Changes to an antibody Fv modelled against a Gimesia PRC-barrel domain-containing protein

Target, the PRC-barrel domain-containing protein from Gimesia: MNRPTATAELEERVASRNGDPHLRSVEEITGYKIQCMEESLGHVEDMIVDTESWSLRYLVIDTRNWLPGKKVIIAFDWITHFTWDDRKAHVDLTKSQVENAPEYDPRLPVNRAYEAQLYDFYGRPTYW

Starting Fv, with VH and VL each numbered sequentially: VH: EVQLVESGGGLVQPGGSLRLSCAASGYDVSEHGSHWVRQAPGKGLEWVGYNALYMNSANYNEKFKGRFTISSDKSKNTAYLQMNSLRAEDTAVYYCSRKNRFGVLAYWGQGTLVTVSS VL: DIQMTQSPSSLSASVGDRVTITCRASQAIYSRLAWYQQKPGKAPKLLIYSASSLQTGVPSRFSGSGSGTDFTLTISSLQPEDFATYYCQEYLSISLTFGQGTKVEIK

A model of the two together, with the target as the first chain:
């Protein structure tokens, strides 16, 4: 039998980014919708960690319901905030940007050449 | 050092076609997209479009839909602007440009003049 | 599409004057705004990016301010080499829009 108190506490921690401790479970964020400037699209499917810095670097976005056969990644640093009541990760990206972004192939490593293309496309300051 | 050099401008009759080149050095066109910006005599700057080898499709100012095509050739490290069905109002200096690491058009060529006249 | 409206379209000023040029976006663009200087026969030169960040090599008399929809370029003490046309430009998304330009002329 599940314990509602523990689940509620976990959900509160995920949803309280702006007013609570700045710690979140990766599993709690999985499945959140990505809220672009115009509308939400896709869901967080996976996350990519930089093993040199141990930073969460990217979110992998499942767009199959919207862009069949395409996966995209966005930088975790581009998230402005989370909202727990509707399970969204908010980004200051446009729908057009995500639709036209370089495709992510999960079978390939995320290397510097791919990162350069991604940041060039989105027009964002590189972290390197 | 990043450098861009446009070429291929000239006089062309209405309805004609012309291909402009943007030779890039100091970077690989496979990693950076090419923007084209034009300026009619005595007028302001107007964005034409953007494409990169890593993109599925180019993006254009709606004004030019179907007439202009931006492409790149990795082996020559060169971007192109193909202009078809040219009109007198397409007379302008055409610049190629590239974003810097902050996502802003910071690298510009010297421009090449296209004159569309009978 | 985002519309960018610059004001004024032209102005006359003397060396040493403080010059202010404004730019308004038709929708919020946050701080995704750049300012360019262009002299006749030359390519545009980047002055300001991210609304207020000074490009390397640009004199400190140039400054940018604003966020959201309203932006300002200020030249604190106009120099002879500053007589040029100035453009704002949004880079919120893939497409880019320039303002109409502001010509700064010698009085």
């Amino acid at each position: 039998m599940n314990r509602p108190t523990a689940t509620a506490e976990l959900e509160e921690r995920v949803a309280s980014r702006n007013g609570d401790p700045h710690l979140r479970s990766v599993e709690e964020i999985t499945g959140y919708k990505i809220q672009c400037m115009e509308e939400s699209l896709g869901h967080v499917e996976d996350m990519i960690v930089d093993t040199e810095s141990w930073s969460l670097r990217y979110l992998v976005i499942d767009t199959r319901n919207w862009l069949p056969g395409k996966k995209v990644i966005i930088a975790f640093d581009w998230i402005t905030h989370f909202t727990w009541d509707d399970r969204k990760a908010h980004v200051d990206l446009t729908k057009s940007q995500v639709e036209n972004a370089p495709e992510y192939d999960p079978r390939l490593p995320v290397n510097r050449a791919y990162e350069a293309q991604l940041y060039d496309f989105y027009g964002r300051p590189t972290y390197w | 050092e990043v450098q861009l050099v446009e070429s291929g401008g000239g006089l062309v009759q209405p309805g004609g076609s012309l291909r402009l080149s943007c030779a890039a050095s100091g970077y690989d066109v496979s990693e950076h997209g090419s923007h084209w910006v034009r300026q009619a005599p005595g007028k302001g700057l107007e964005w034409v479009g953007y494409n990169a080898l890593y993109m599925n499709s180019a993006n254009y100012n709606e004004k030019f839909k179907g007439r202009f095509t931006i492409s790149s050739d990795k082996s020559k490290n060169t971007a192109y602007l193909q202009m078809n069905s040219l009109r007198a109002e397409d007379t302008a200096v055409y610049y190629c440009s590239r974003k810097n690491r902050f996502g802003v058009l910071a690298y510009w060529g010297q421009g090449t003049l296209v004159t569309v006249s009978s | 599409d985002i519309q960018m409206t610059q004001s004024p379209s032209s102005l006359s000023a003397s060396v040493g004057d403080r010059v202010t040029i404004t730019c308004r976006a038709s929708q919020a663009i946050y701080s995704r705004l750049a300012w360019y200087q262009q002299k006749p026969g030359k390519a545009p030169k980047l002055l300001i990016y991210s609304a207020s960040s000074l490009q390397t090599g640009v004199p400190s008399r140039f400054s940018g301010s604003g966020s959201g929809t309203d932006f300002t370029l200020t030249i604190s003490s106009l120099q002879p080499e500053d007589f040029a046309t100035y453009y704002c430009q949004e880079y919120l998304s893939i497409s880019l829009t320039f303002g109409q330009g502001t010509k700064v002329e010698i009085k």

All structures and binding effects here are computational predictions, not experimental measurements.

Step 1. With the change VL S93L, the Fv was predicted to bind much more weakly than its parent, the starting design. VL Ser93, in CDR-L3, had only grazed target Thr94 and Gln97, and the leucine variant could not be placed reliably. A bulky, nonpolar side chain may have fitted poorly beside these polar residues, though such light contacts did not explain so large an effect.

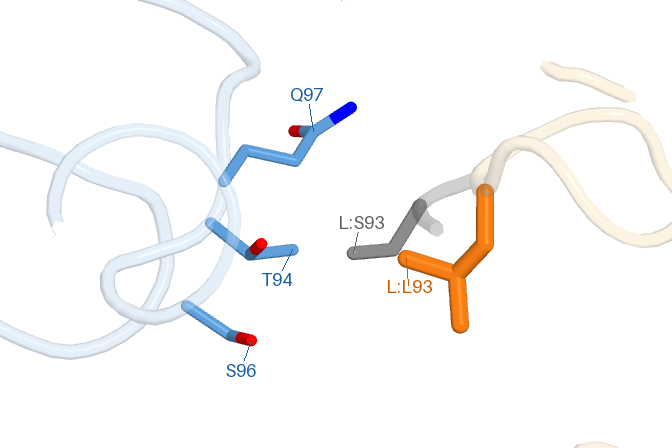
VL S93L near target Thr94, Ser96 and Gln97, with the old side chain gray, the new one orange and target residues blue. Throughout, dashed lines are the polar contacts of just the one model drawn; the text counts only contacts that most of the models share.

Step 2. VH R101I, in CDR-H3, was expected to make a much weaker binder. VH Arg101 had hydrogen-bonded to target Thr126 and to the backbone of both Thr126 and Trp128. Isoleucine has no side-chain donors to offer this loop, which probably accounted for the lack of a dependable pose. The parent was kept.

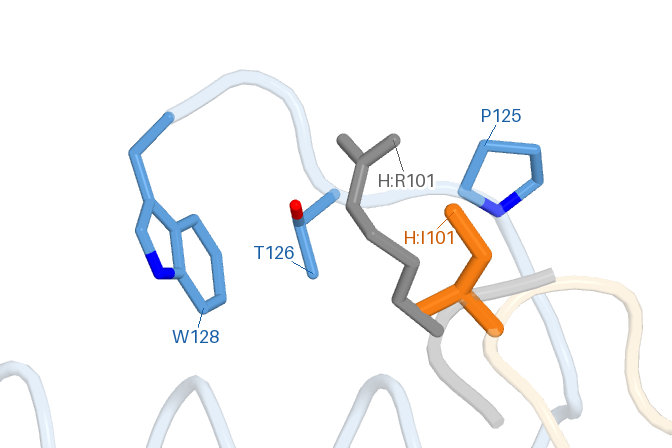
VH R101I beside target Pro125, Thr126 and Trp128.

Step 3. VH Y50D and VH F102I were made together, and binding was predicted to be much weaker. In the parent, VH Tyr50 of CDR-H2 lay at the fringe of target Asp120 and Phe121, while VH Phe102 of CDR-H3 rested on target Pro125. The variant had no well-defined pose. Charge repulsion from target Asp120 and the loss of ring packing against proline were both plausible causes, but this pair could not separate them.

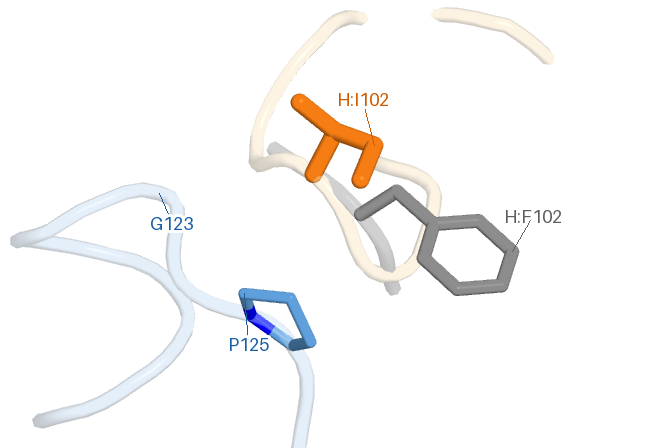
VH F102I with target Gly123 and Pro125.

Step 4. The Fv carrying VH A52L and VH M55I, both in CDR-H2, was predicted to bind more tightly and became the parent. VH Ala52 had made no lasting contact, whereas leucine packed against Gln117, Asp120 and Phe121 on a target helix. VH Met55 had leaned on target Phe121; isoleucine instead met target Pro102, Tyr114 and Gln117, with a backbone hydrogen bond to Gln117. The branched hydrocarbon side chains appeared to cover this partly aromatic surface better, though neither could be credited alone.

Their neighbours also rearranged. VH His35 replaced VH His32 as a hydrogen-bond partner of target Asp120, and VH Tyr50 packed on target Phe121. VH Tyr54 gave up its contact with target Pro102 and its hydrogen bond to Asp120, bonding to target Asn111 instead.

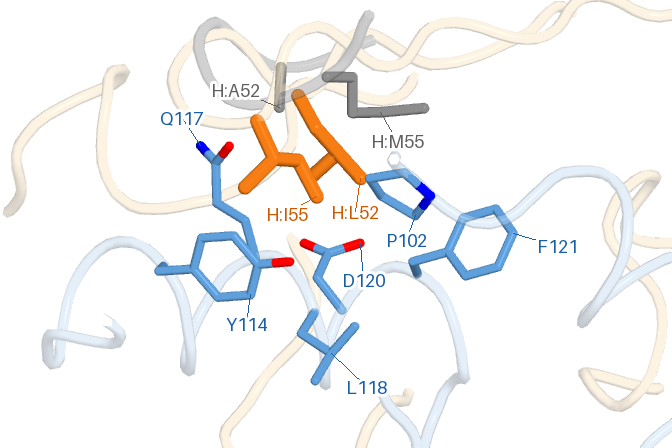
VH A52L and M55I among target Pro102, Tyr114, Gln117, Asp120 and Phe121, with the old binder laid onto the new pose.

Step 5. Combining VH L52E with VH F102Y gave what was expected to be a much weaker binder, and both were dropped. No reliable pose emerged. Glutamate put a negative charge where VH Leu52 had packed against target Gln117, Asp120 and Phe121, inviting repulsion from the aspartate. Tyrosine kept the ring that had rested on target Pro125 but added a hydroxyl. The glutamate seemed the likelier cause, although it was not tested alone.

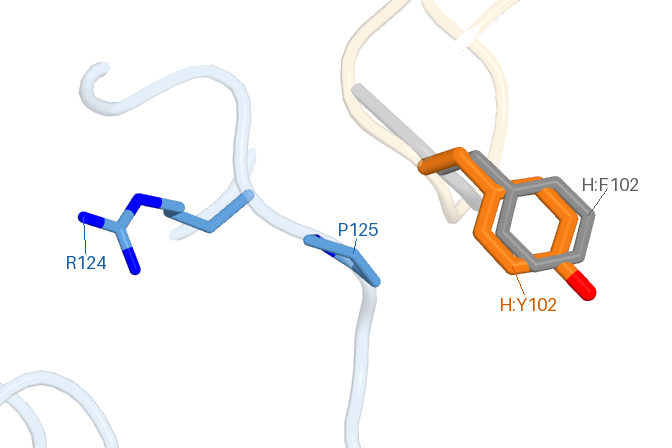
VH F102Y near target Arg124 and Pro125, with the variant laid onto the parent's pose.

Step 6. VH F102I, this time on its own, was predicted to bind more weakly than the parent. Where phenylalanine had packed on target Pro125, isoleucine only brushed target Gly123, Arg124 and Pro125. The adjacent VH Arg101 also lost a hydrogen bond to the backbone of target Thr126. The flat ring may have helped seat CDR-H3 against this loop, and it was retained.

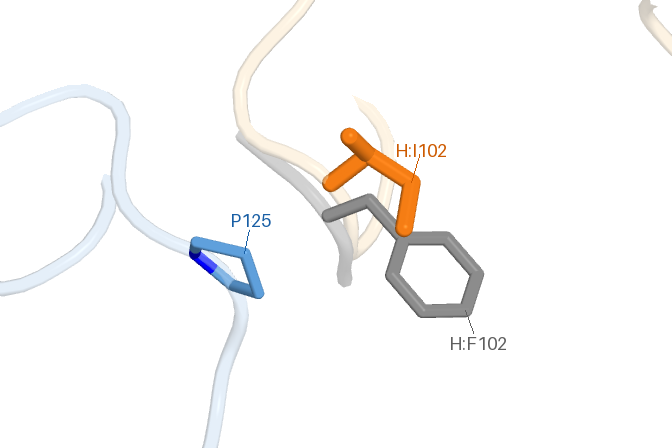
VH F102I next to target Pro125.

Step 7. VH K99Y was paired with VL Y30R, and the variant was expected to be a much weaker binder. VH Lys99, in CDR-H3, had lain against target Asp120 and hydrogen-bonded to its backbone. VL Tyr30, in CDR-L1, had packed on target Met37 and Asp92. The variant's placement was too uncertain to assign contacts. Removing a positive charge beside the aspartate, or adding one beside the methionine, might have been responsible. Neither change was kept.

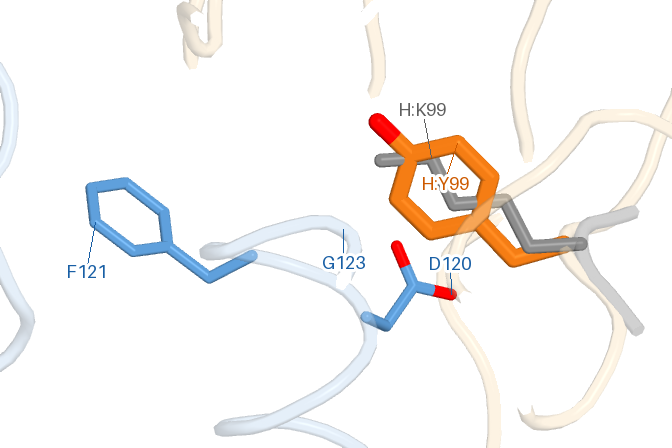
VH K99Y by target Asp120, Phe121 and Gly123, with the variant laid onto the parent's pose.

Step 8. After VH G33W in CDR-H1, the Fv was predicted to bind more weakly, so the parent stood. VH Gly33 had made a backbone hydrogen bond to target Asp120. The variant adopted a different pose, with tryptophan against target Phe76, Ile79, Thr80 and Phe82. This suggested that the original close approach to the helix left no room for an indole ring, and that the new hydrophobic contacts did not make up for moving.

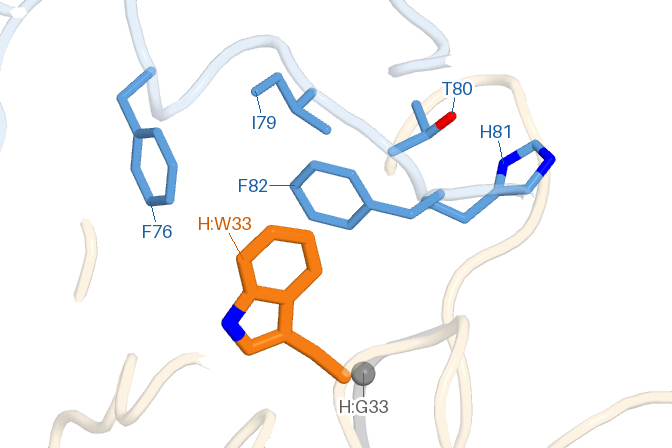
VH G33W with target Phe76, Ile79, Thr80 and Phe82, the old binder laid onto the new pose.

Step 9. VH S57Y and VH R101Y together were predicted to weaken binding greatly. VH Ser57, in CDR-H2, had lightly touched target Pro102 and Phe121, and its replacement found no steady partner. VH Tyr101 packed on target Pro125 but lacked the arginine's hydrogen bonds to Thr126 and Trp128. The pose shifted, separating VH Lys99 from target Asp120, VL Tyr30 from target Asp92, and VL Arg32 from target Arg124. The result agreed with step 2 on the value of VH Arg101, although the second change may have contributed. Both were discarded.

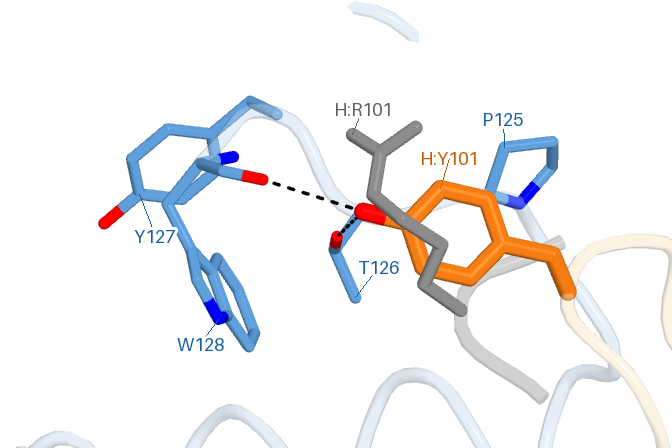
VH R101Y alongside target Pro125, Thr126, Tyr127 and Trp128.

Step 10. VL Y30T was expected to be a stronger binder and was carried forward as the parent. Threonine packed on the same target loop residues as tyrosine had, Met37 and Asp92, so the contacts did not explain the gain. A compact side chain with both a methyl and a hydroxyl may simply have sat more comfortably between a nonpolar and an acidic neighbour.

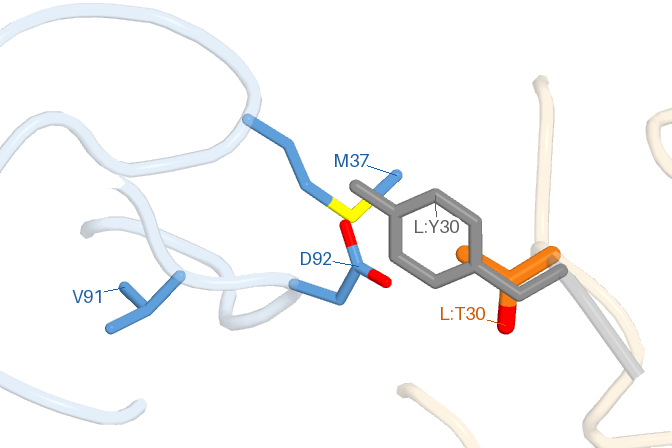
VL Y30T near target Met37, Val91 and Asp92.

Step 11. The single change VH L52K was predicted to make the Fv bind much more weakly. Leucine had packed on target Gln117, Asp120 and Phe121, and with lysine no convincing pose was found, even though its charge might have complemented the aspartate. Together with step 5, this suggested that the site favored nonpolar packing over a charge of either sign. Leucine stayed.

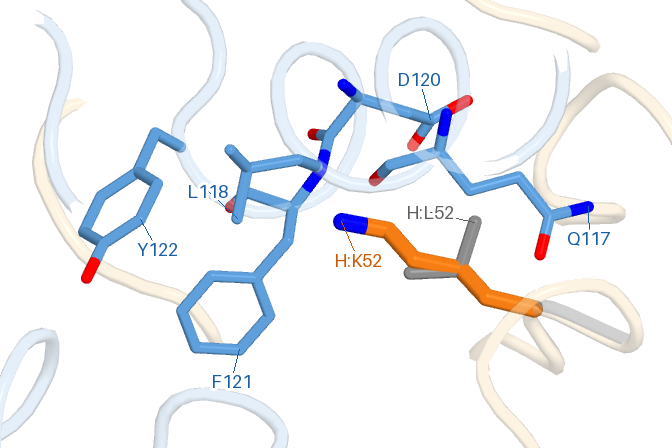
VH L52K facing target Gln117, Asp120 and Phe121, with the variant laid onto the parent's pose.

Step 12. With VH H35K and VH L53H, the design was expected to be a much weaker binder than the parent, which was retained. VH His35 of CDR-H1 had hydrogen-bonded to target Asp120, and the backbone of VH Leu53 in CDR-H2 to target Gln117. The Fv took up another pose, in which VH Lys35 bonded to the backbone of target Trp128 and VH His53 had no stable contact. Losing two links to the helix probably mattered, but either change could have caused the move.

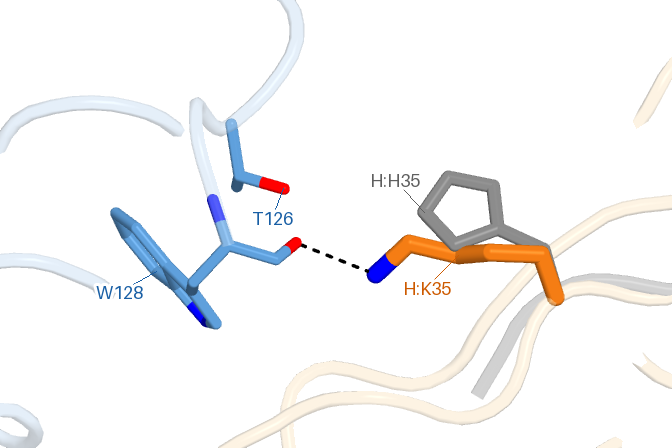
VH H35K with target Thr126 and Trp128, the old binder laid onto the new pose.

Step 13. VL A28M, in CDR-L1, was predicted to bind about as tightly as the parent and was not adopted. Alanine had scarcely reached target Met37, while methionine packed against it. Contact between two flexible side chains at the edge of the site may have gained little more than it cost to order them.

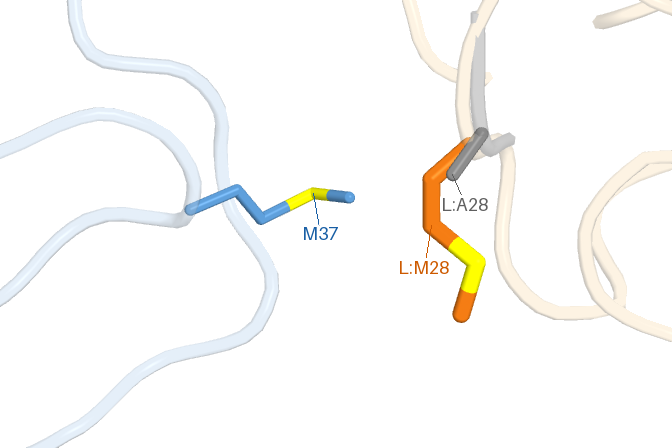
VL A28M beside target Met37.

Step 14. VH Y54I with VL L92F gave an Fv predicted to bind more weakly. In CDR-H2, isoleucine preserved the tyrosine's packing on target Ala113, Tyr114 and Gln117 and its backbone bond to Gln117, but lost the hydrogen bond to target Asn111. In CDR-L3, phenylalanine kept the leucine's contacts with target Met37, Thr94 and Gln97 and added Asp92. Elsewhere, VH Glu31 packed on target Ala113 and VH Lys99 formed a salt bridge with target Asp120, while VH Phe102 left target Pro125. The missing tyrosine hydroxyl was one possible cause. Neither change was retained.

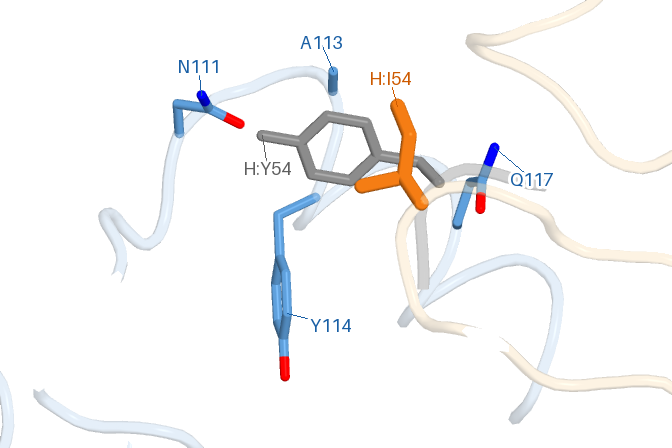
VH Y54I among target Asn111, Ala113, Tyr114 and Gln117.

Step 15. VH E31D and VH Y54W were introduced together; a much weaker binder was expected, and the parent remained. VH Glu31, in CDR-H1, had only skimmed target Ala113, Ala116 and Gln117, whereas VH Tyr54 had been closely engaged with target Asn111 and the helix. The variant lacked a trustworthy pose. Tryptophan may have been unable to reproduce the tyrosine's fit and hydrogen bond, though the shorter acid could not be excluded as a cause.

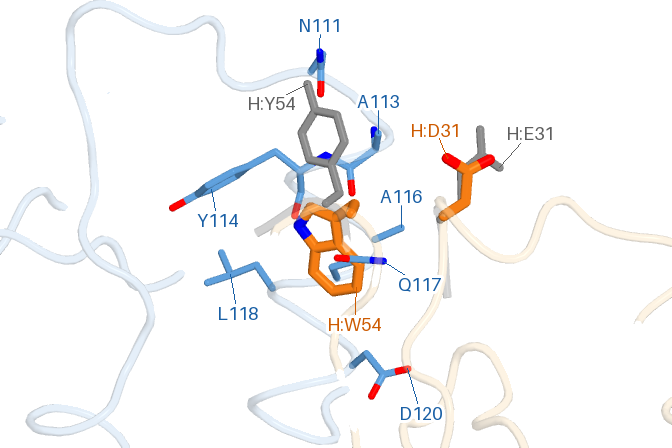
VH Y54W and E31D near target Asn111, Ala113, Tyr114, Ala116 and Gln117, with the variant laid onto the parent's pose.

Step 16. The variant with VH Y54L and VH G103V was predicted to bind much more weakly and was set aside. Leucine kept the contacts with target Ala113 and Gln117 but lost Asn111 and Tyr114. VH Gly103, in CDR-H3, had just touched target Gly123 and Arg124; valine packed on both, and on Tyr119 and Pro125. VH Glu31 again met target Ala113, and salt bridges joined VH Lys99 to target Asp120 and VL Arg32 to target Asp92. However, hydrogen bonds were lost from VH Gly33 to target Asp120, VH Ile55 to target Gln117, and VH Arg101 to target Thr126. All three involved backbone atoms, suggesting that the added contacts came at the expense of a close fit.

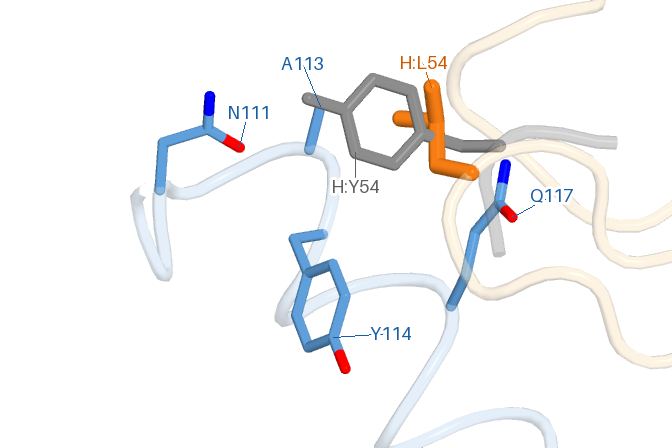
VH Y54L with target Asn111, Ala113, Tyr114 and Gln117.

Step 17. VH Y50H and VH L53P, both in CDR-H2, produced what was expected to be a stronger binder, and both were kept. Histidine only grazed target Phe121, on which tyrosine had packed. Proline packed against target Gln117 in place of the leucine's backbone hydrogen bond. VH Glu31 gained packing on target Ala113, VH Ser57 on target Pro102, and VH Lys99 formed its salt bridge with target Asp120. Meanwhile, VH Tyr54 lost packing on target Gln117, and VH Phe102 on target Pro125. Proline may have stiffened the loop in a suitable shape, but neither change was isolated. The salt bridge alone was an unlikely explanation, having also appeared in steps 14 and 16.

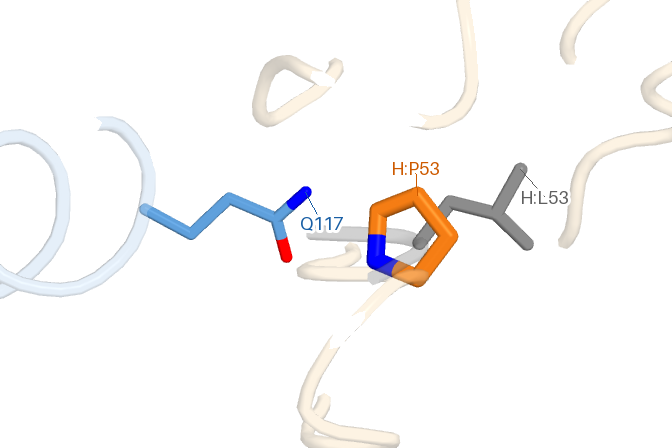
VH L53P next to target Gln117.

The design from step 17 was the best overall. It carried VH Y50H, A52L, L53P and M55I and VL Y30T, had a confidently modelled interface, and was predicted to bind much more tightly than the starting Fv.

Final Fv: VH: EVQLVESGGGLVQPGGSLRLSCAASGYDVSEHGSHWVRQAPGKGLEWVGHNLPYINSANYNEKFKGRFTISSDKSKNTAYLQMNSLRAEDTAVYYCSRKNRFGVLAYWGQGTLVTVSS VL: DIQMTQSPSSLSASVGDRVTITCRASQAITSRLAWYQQKPGKAPKLLIYSASSLQTGVPSRFSGSGSGTDFTLTISSLQPEDFATYYCQEYLSISLTFGQGTKVEIK

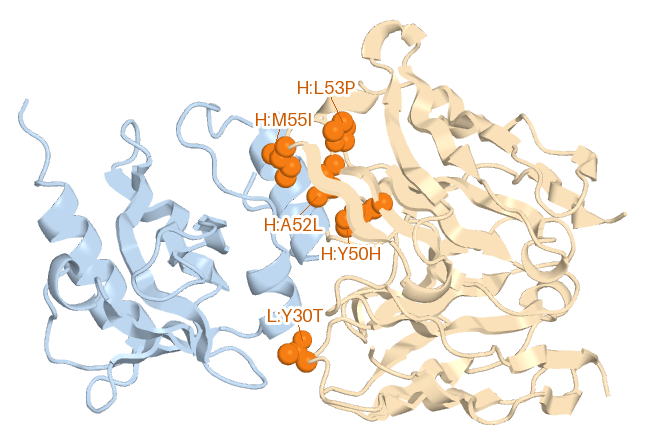
The whole final complex, with the target pale blue, the binder pale orange and side chains that differ from the start as orange spheres.

The predictions favored a binder centred on the target helix bearing Gln117, Asp120 and Phe121. Branched nonpolar side chains at VH 52 and 55 covered this surface, and proline at VH 53 was favored in combination with histidine at VH 50. Target Asp120 was held by the backbone of VH Gly33, a hydrogen bond from VH His35 and the positive charge of VH Lys99. Tyrosine at VH 54 supplied both packing and a hydrogen bond to target Asn111; every replacement fared worse, though each came with a second change.

On the adjoining target loop, the predictions favored arginine at VH 101 for its bonds to Thr126 and Trp128, and phenylalanine over isoleucine at VH 102, even though its packing on Pro125 did not persist. Threonine at VL 30 suited target Met37 and Asp92, while VL Leu92 and Ile94 provided nonpolar cover from target Met37 across to Phe121. The predictions argued against charge at VH 52, against bulk at VH 33 or VL 93, and against trading backbone hydrogen bonds along the helix and loop for extra packing, with the VH 53 proline as the exception.